# Nanobody variants against an archaeal protein adenylyltransferase

## The starting design

We began with a nanobody of 119 residues, its CDR2 and CDR3 loops and part of its framework resting against strands and loops of an archaeal protein adenylyltransferase. Every structure and effect described here came from computational prediction, not measurement.

The target sequence: MAEGARLPQGFRVIYDETRWRILDEKRQKARRVLRALTGLNAYVYGSVARGDVRRESDVDVIVLDQVPPYLAEMRLNMAGLRAYAKEIVQATPSYVPKAYIYLDPDLEVTVSFPLGRLRPREADFYTWGGKLDMAGLERGARVPGVNKELKLIVPTGDGHVEYPVSGHEAEVARLLGVDLGTVSERLRVLGRRREVGRTGTFIKVEVPPDEPLEEAIDRLARANEFFRRAVGL

The starting nanobody: EVQLVESGGGVVQPGGSLRLSCAASGFSISSYTLYWYRQAAGIERELIASISSLGITYYVDSVKGRFTISRDNSENTMYLQMNSLRAEDTGLYYCAARGLRIVDSKRYWGQGTLVTVSS

The two are predicted to dock like this:
């Protein structure tokens, strides 16, 4: 076999002027947030990192390290980035809870961070989907990653090439530098969502925008043992 | 099946009032942020009001003081009370809902209800 276990022929996509403009607009929003979070191991992730954005695409920023919630909130406040909504989410009793801070009324721009130590496989989900730090944004970089349609997106000078993930999981994992277990878990999660039609969530609580996240965390920790253990209280 | 169905649109004279409703089915609105958007002819859809699951409201300046968004979780319905209507309020009004974001959070949309303010 000439290429062995390599990816199949990719499908080439050329971006038009509208998509490049949308990407630039989304990336300007991401830069503003990442600048506020300098030194906190923050990344933009998803289509804004890969470049395959649509007008409806969100701007998602993750802080991959465990940080005190007051520090994240203070940094955003000092940069003039007002919280319009806040949430605490624990997807399953065994997953690390995360805080989400929404920075506009349309809930387009979001900062999230773990309220405990992320497991390696949980952190790998962001590498799988594609993540990019401030330095990468400043260089105009785009990164490969798998989108929500289970296509591997590989950036090119004028767009990207897409490859199917099904049947090529090992090559995709190797290309993205994630373990095969992450690929298998991700495919299982997406399969379950297709069957159920919604996400199953152990804890999801909206926090008033003016309430410090620590107050909500303390309240949840008193009410739920799984949450308390996951946040280390 | 998730659905949002708007009603209450119609023709009204300037200075008049209308009350729009958005009935949800296939999910409970109780944990969702709910929205009203407006689309005038030839213009992109714009957010005009929102209400969180905690009842916290947002309005754009052009409707502030004239429009009131509200929700009734027991009836699974959201409302927009529109007072002191103006010609520039004419457009197609959409409700939308957005829930908790974990992996793949989508915004759900209604099909729209037409409001015409004409003298």

Residues are numbered sequentially along each chain, not by an antibody scheme.

The site was rich in acidic residues. From CDR2, S52 and S53 hydrogen-bonded to target E206, while L54 and I56 lay against target P208 and P209, respectively. Binder Y37, L47, Y58 and R107 gathered around the target loop carrying P105 and D106. From CDR3, R98 and R101 formed salt bridges with target D58, and R101 also reached target D60.

## Trial 1: L100Y

The L100Y variant seemed, in the prediction, to bind about as strongly as the starting design. In CDR3, leucine had rested on target E87. Tyrosine kept that contact, spread onto target A85, Y102 and L107, and hydrogen-bonded to target E206. Touching more of the target brought no evident benefit, so the start remained our working design.

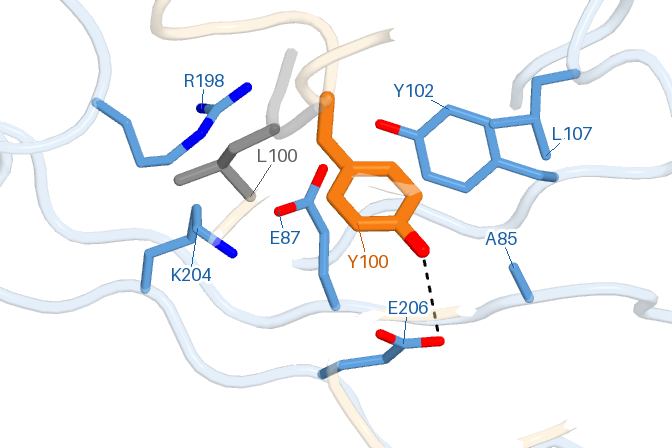
L100Y near target E87, Y102 and E206, with the old side chain gray, the new one orange and target residues blue. Throughout, dashed lines are the polar contacts of just the one model drawn; only those that persist from model to model count as bonds in the text.

## Trial 2: L54R

Predicted binding with L54R worsened. This CDR2 leucine had packed against target E206 and P208, whereas the arginine could not be placed reliably. A positive charge near a glutamate sounds attractive, but nonpolar contact with the proline may have mattered more. Leucine stayed.

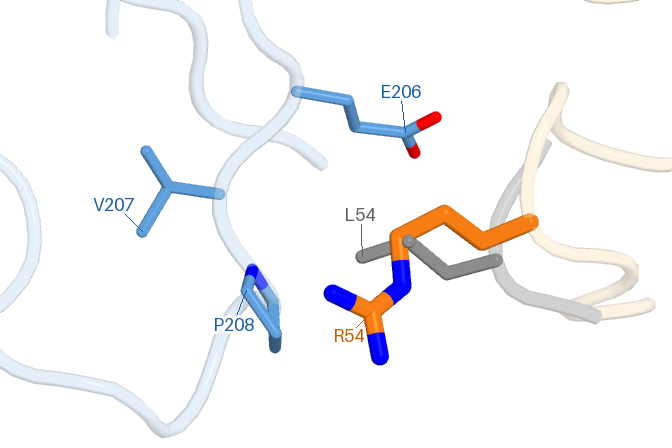
L54R beside target E206, V207 and P208.

## Trial 3: I102G

Computed affinity following I102G turned out far higher. Isoleucine, in CDR3, had leaned on target V89 and T201. Glycine gave up that packing, and its backbone hydrogen-bonded to target Y102. Elsewhere, binder E44 gained a salt bridge with target R55, and binder D104 stopped packing against target K148.

Why might losing a side chain help? Glycine takes little room and allows unusual backbone angles, so it may have let the loop settle closer. This variant became the working design.

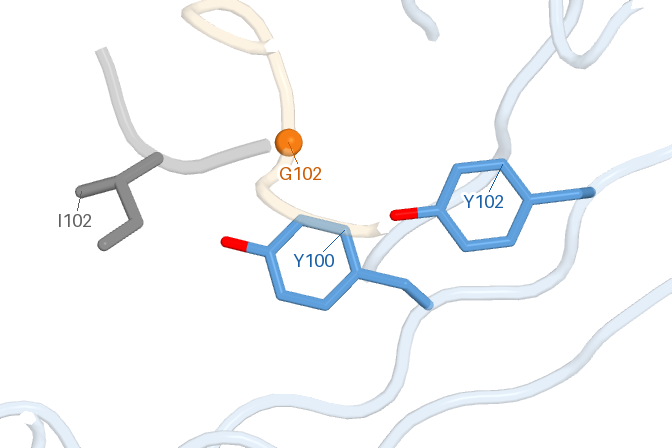
I102G near target Y100 and Y102, with the old binder laid onto the new pose.

## Trial 4: R101W

The R101W variant appeared to bind far less strongly than the working design when modelled. With glycine next door, this CDR3 arginine had only grazed target E87 and Y102. Tryptophan lay against target A91 and K204 instead. Its bulky, neutral ring could offer no charge to the nearby acidic residues, which may explain the loss. The mutation was dropped.

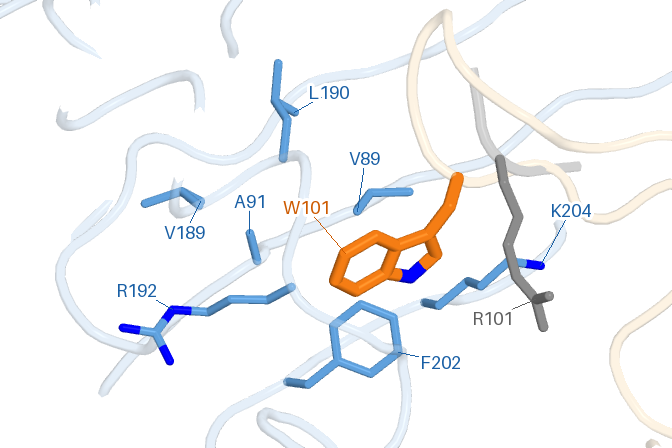
R101W among target V89, A91, F202 and K204.

## Trial 5: R101K

Predicted binding with R101K improved. Where arginine had made only glancing contact, lysine formed salt bridges with target D58 and D60 and packed against target Y100, Y102 and T110. Its backbone also hydrogen-bonded to target E87 and Y102. The slimmer side chain probably delivered the same charge to the aspartates more easily from this loop. R101K joined I102G in the working design.

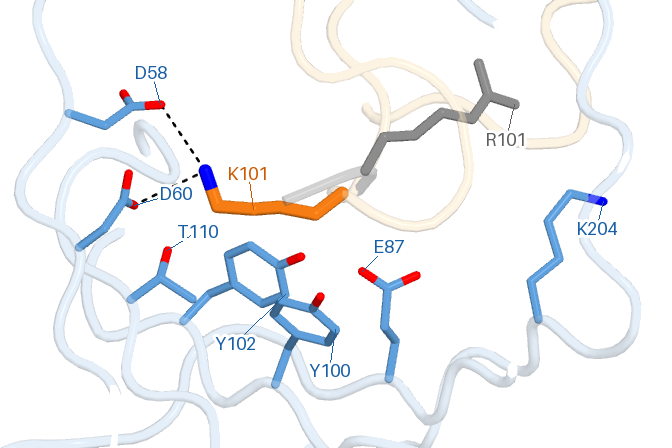
R101K with target D58, D60, E87, Y100, Y102 and T110.

## Trial 6: S105T

Computed affinity following S105T was essentially unchanged. This CDR3 serine had no consistent contact with the target, and threonine merely brushed target R198. An extra methyl group at the margin of the interface apparently mattered little, and serine stayed.

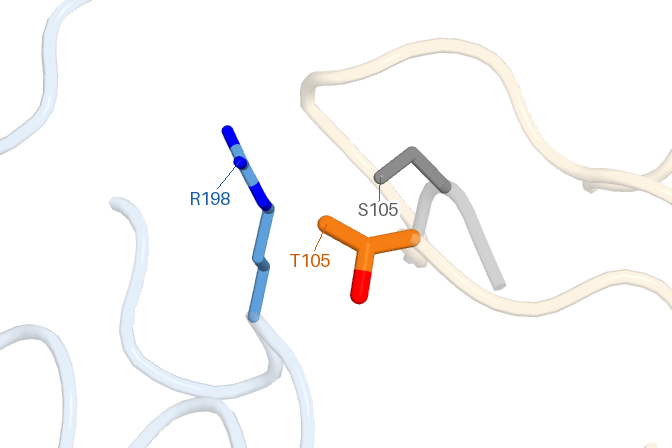
S105T near target R198.

## Trial 7: L54K

The L54K variant was predicted to bind far less strongly than the working design. Lysine kept leucine's packing against target E206 but lost target P208, and it formed no salt bridge in return. Together with L54R, this suggested that the spot suited a hydrophobic side chain better than a long, positive one. Leucine was retained.

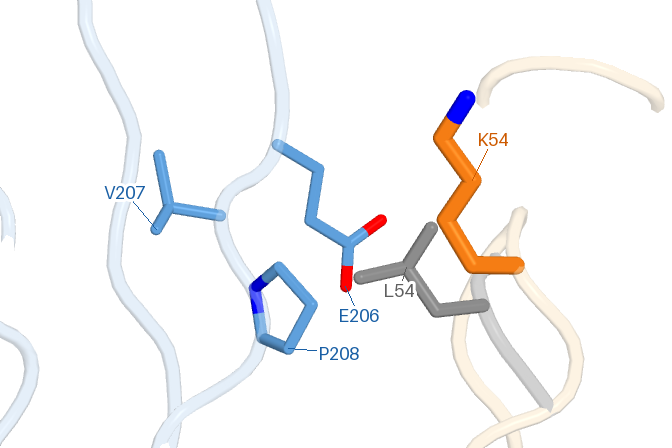
L54K beside target E206, V207 and P208.

## Trial 8: R107K

Modelled binding with R107K weakened. The CDR3 arginine had held target D106 through both a salt bridge and a hydrogen bond to its backbone. Lysine preserved only the salt bridge. Arginine's broad guanidinium group can serve several acceptors at once, which probably explains why the swap that helped at binder position 101 hurt here. Arginine stayed.

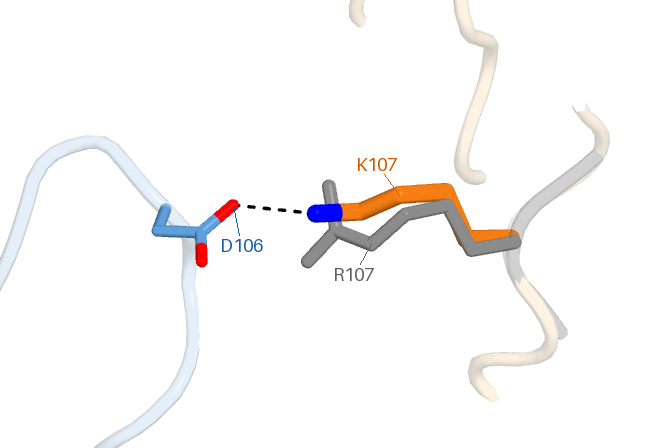
R107K next to target D106.

## Trial 9: S53H

Predicted affinity following S53H came out far lower. Like the CDR2 serine, histidine hydrogen-bonded to target E206, and it added packing there. The binder's pose shifted, however, and its Y35 came against target L107. The contacts alone did not explain the loss, though the shift hinted that the ring was hard to accommodate. The mutation was set aside.

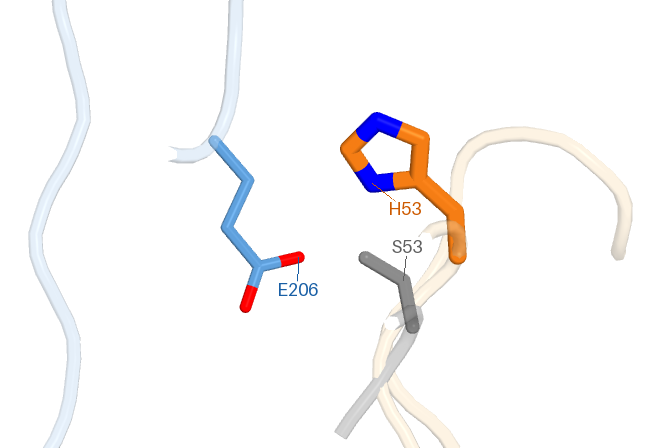
S53H next to target E206.

## Trial 10: G102W

The G102W variant seemed, by computation, to bind less strongly than the working design. By this point, the glycine's backbone was hydrogen-bonded to target E87. Tryptophan lost that bond while packing against target V89, A91 and Y100. As with isoleucine, bulk may have kept the loop from its preferred fit. Glycine stayed.

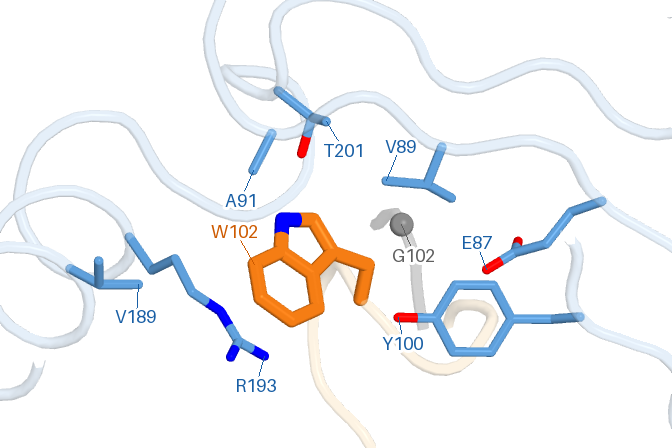
G102W among target E87, V89, A91 and Y100.

## Trial 11: V103M

Predicted binding with V103M declined. This CDR3 valine had rested against target K204, and methionine kept that contact while also reaching target T201. The contacts gave no clear reason for the decline, although a flexible chain may cost more to hold still than a short, branched one. Valine was kept.

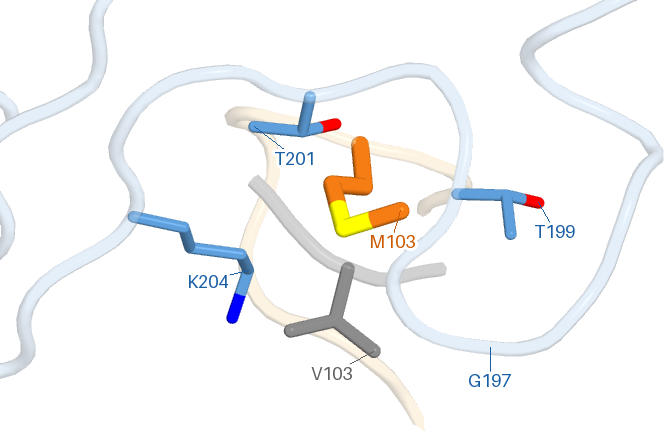
V103M near target T199, T201 and K204.

## Trial 12: Y35D

Computed affinity following Y35D turned out much lower. The CDR1 tyrosine had hydrogen-bonded to the backbone of target P105, but aspartate had no dependable placement. It was plausibly too short to make that bond, and it would have brought negative charge toward target D106. Tyrosine remained.

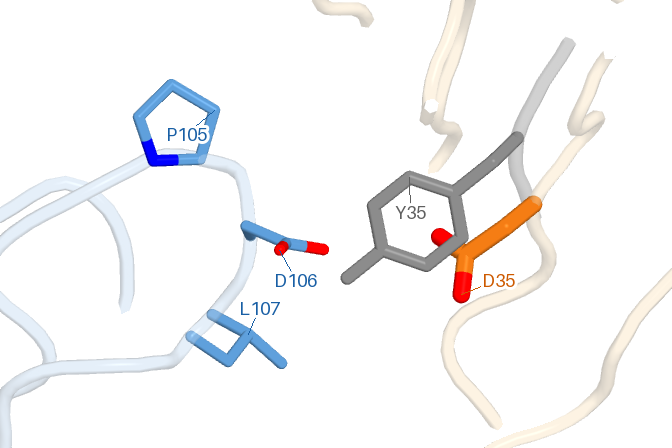
Y35D near target P105, D106 and L107.

## Trial 13: R107E

The R107E variant was predicted to bind far more weakly than the working design. Glutamate lost both of arginine's links to target D106 and found no lasting partner. Binder R98 also lost its hydrogen bond to the backbone of target L107, and new contacts from binder Y35, S52 and S53 did not compensate. Charge repulsion was the likely cause, consistent with the milder loss for lysine. Arginine stayed again.

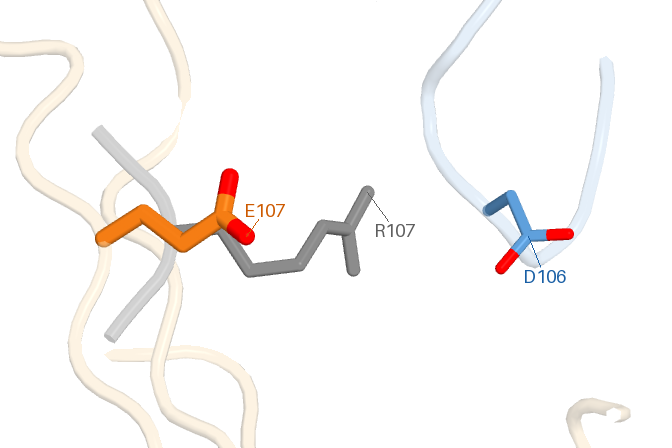
R107E near target D106.

## Trial 14: G102A

Modelled binding with G102A worsened. Alanine retained the backbone hydrogen bond to target E87 and added packing against target V89 and K204, so lost contacts were not the explanation. With isoleucine, tryptophan and alanine all trailing glycine, even a methyl group may have strained the loop. Glycine was kept.

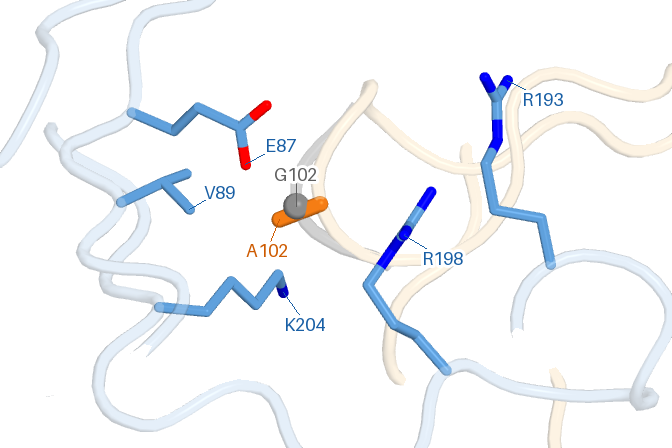
G102A among target E87, V89 and K204.

## The design with I102G and R101K

The best design overall carried I102G and R101K. It was predicted to bind far better than the start, with moderate confidence in the modelled interface.

Its sequence: EVQLVESGGGVVQPGGSLRLSCAASGFSISSYTLYWYRQAAGIERELIASISSLGITYYVDSVKGRFTISRDNSENTMYLQMNSLRAEDTGLYYCAARGLKGVDSKRYWGQGTLVTVSS

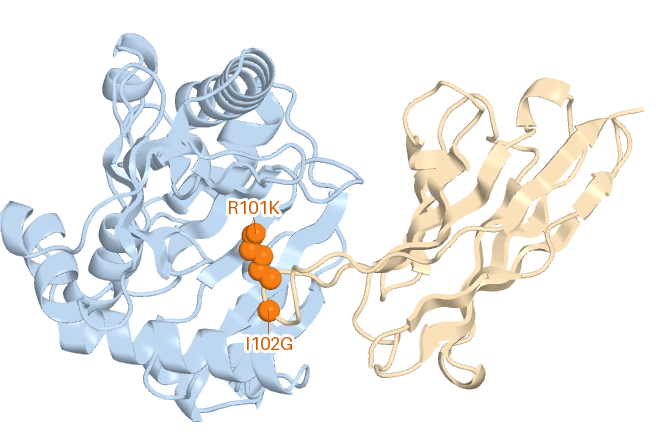
The whole final complex, with the target pale blue, the binder pale orange and the changes I102G and R101K as orange spheres.

## What this target wants from a binder

The predictions favored positive side chains matched to particular target aspartates: lysine at binder position 101 for D58 and D60, and arginine at binder position 107 for D106. Within the binder, they also favored glycine at 102, compact valine at 103, small serine at 53, hydrophobic leucine at 54 and tyrosine at 35. Binder Y37, L47, I56, Y58 and R98 supplied further contacts but were never varied, while positions 100 and 105 each tolerated the one mutation tried.

The binder changes to avoid, on this evidence, were acidic residues at 35 or 107, long positive chains at 54, rings at 53 or 101, and added bulk at 102 or 103. Extra contact alone was a poor guide, and predicted binding appeared to depend more on well-placed charge and room for CDR3 to settle.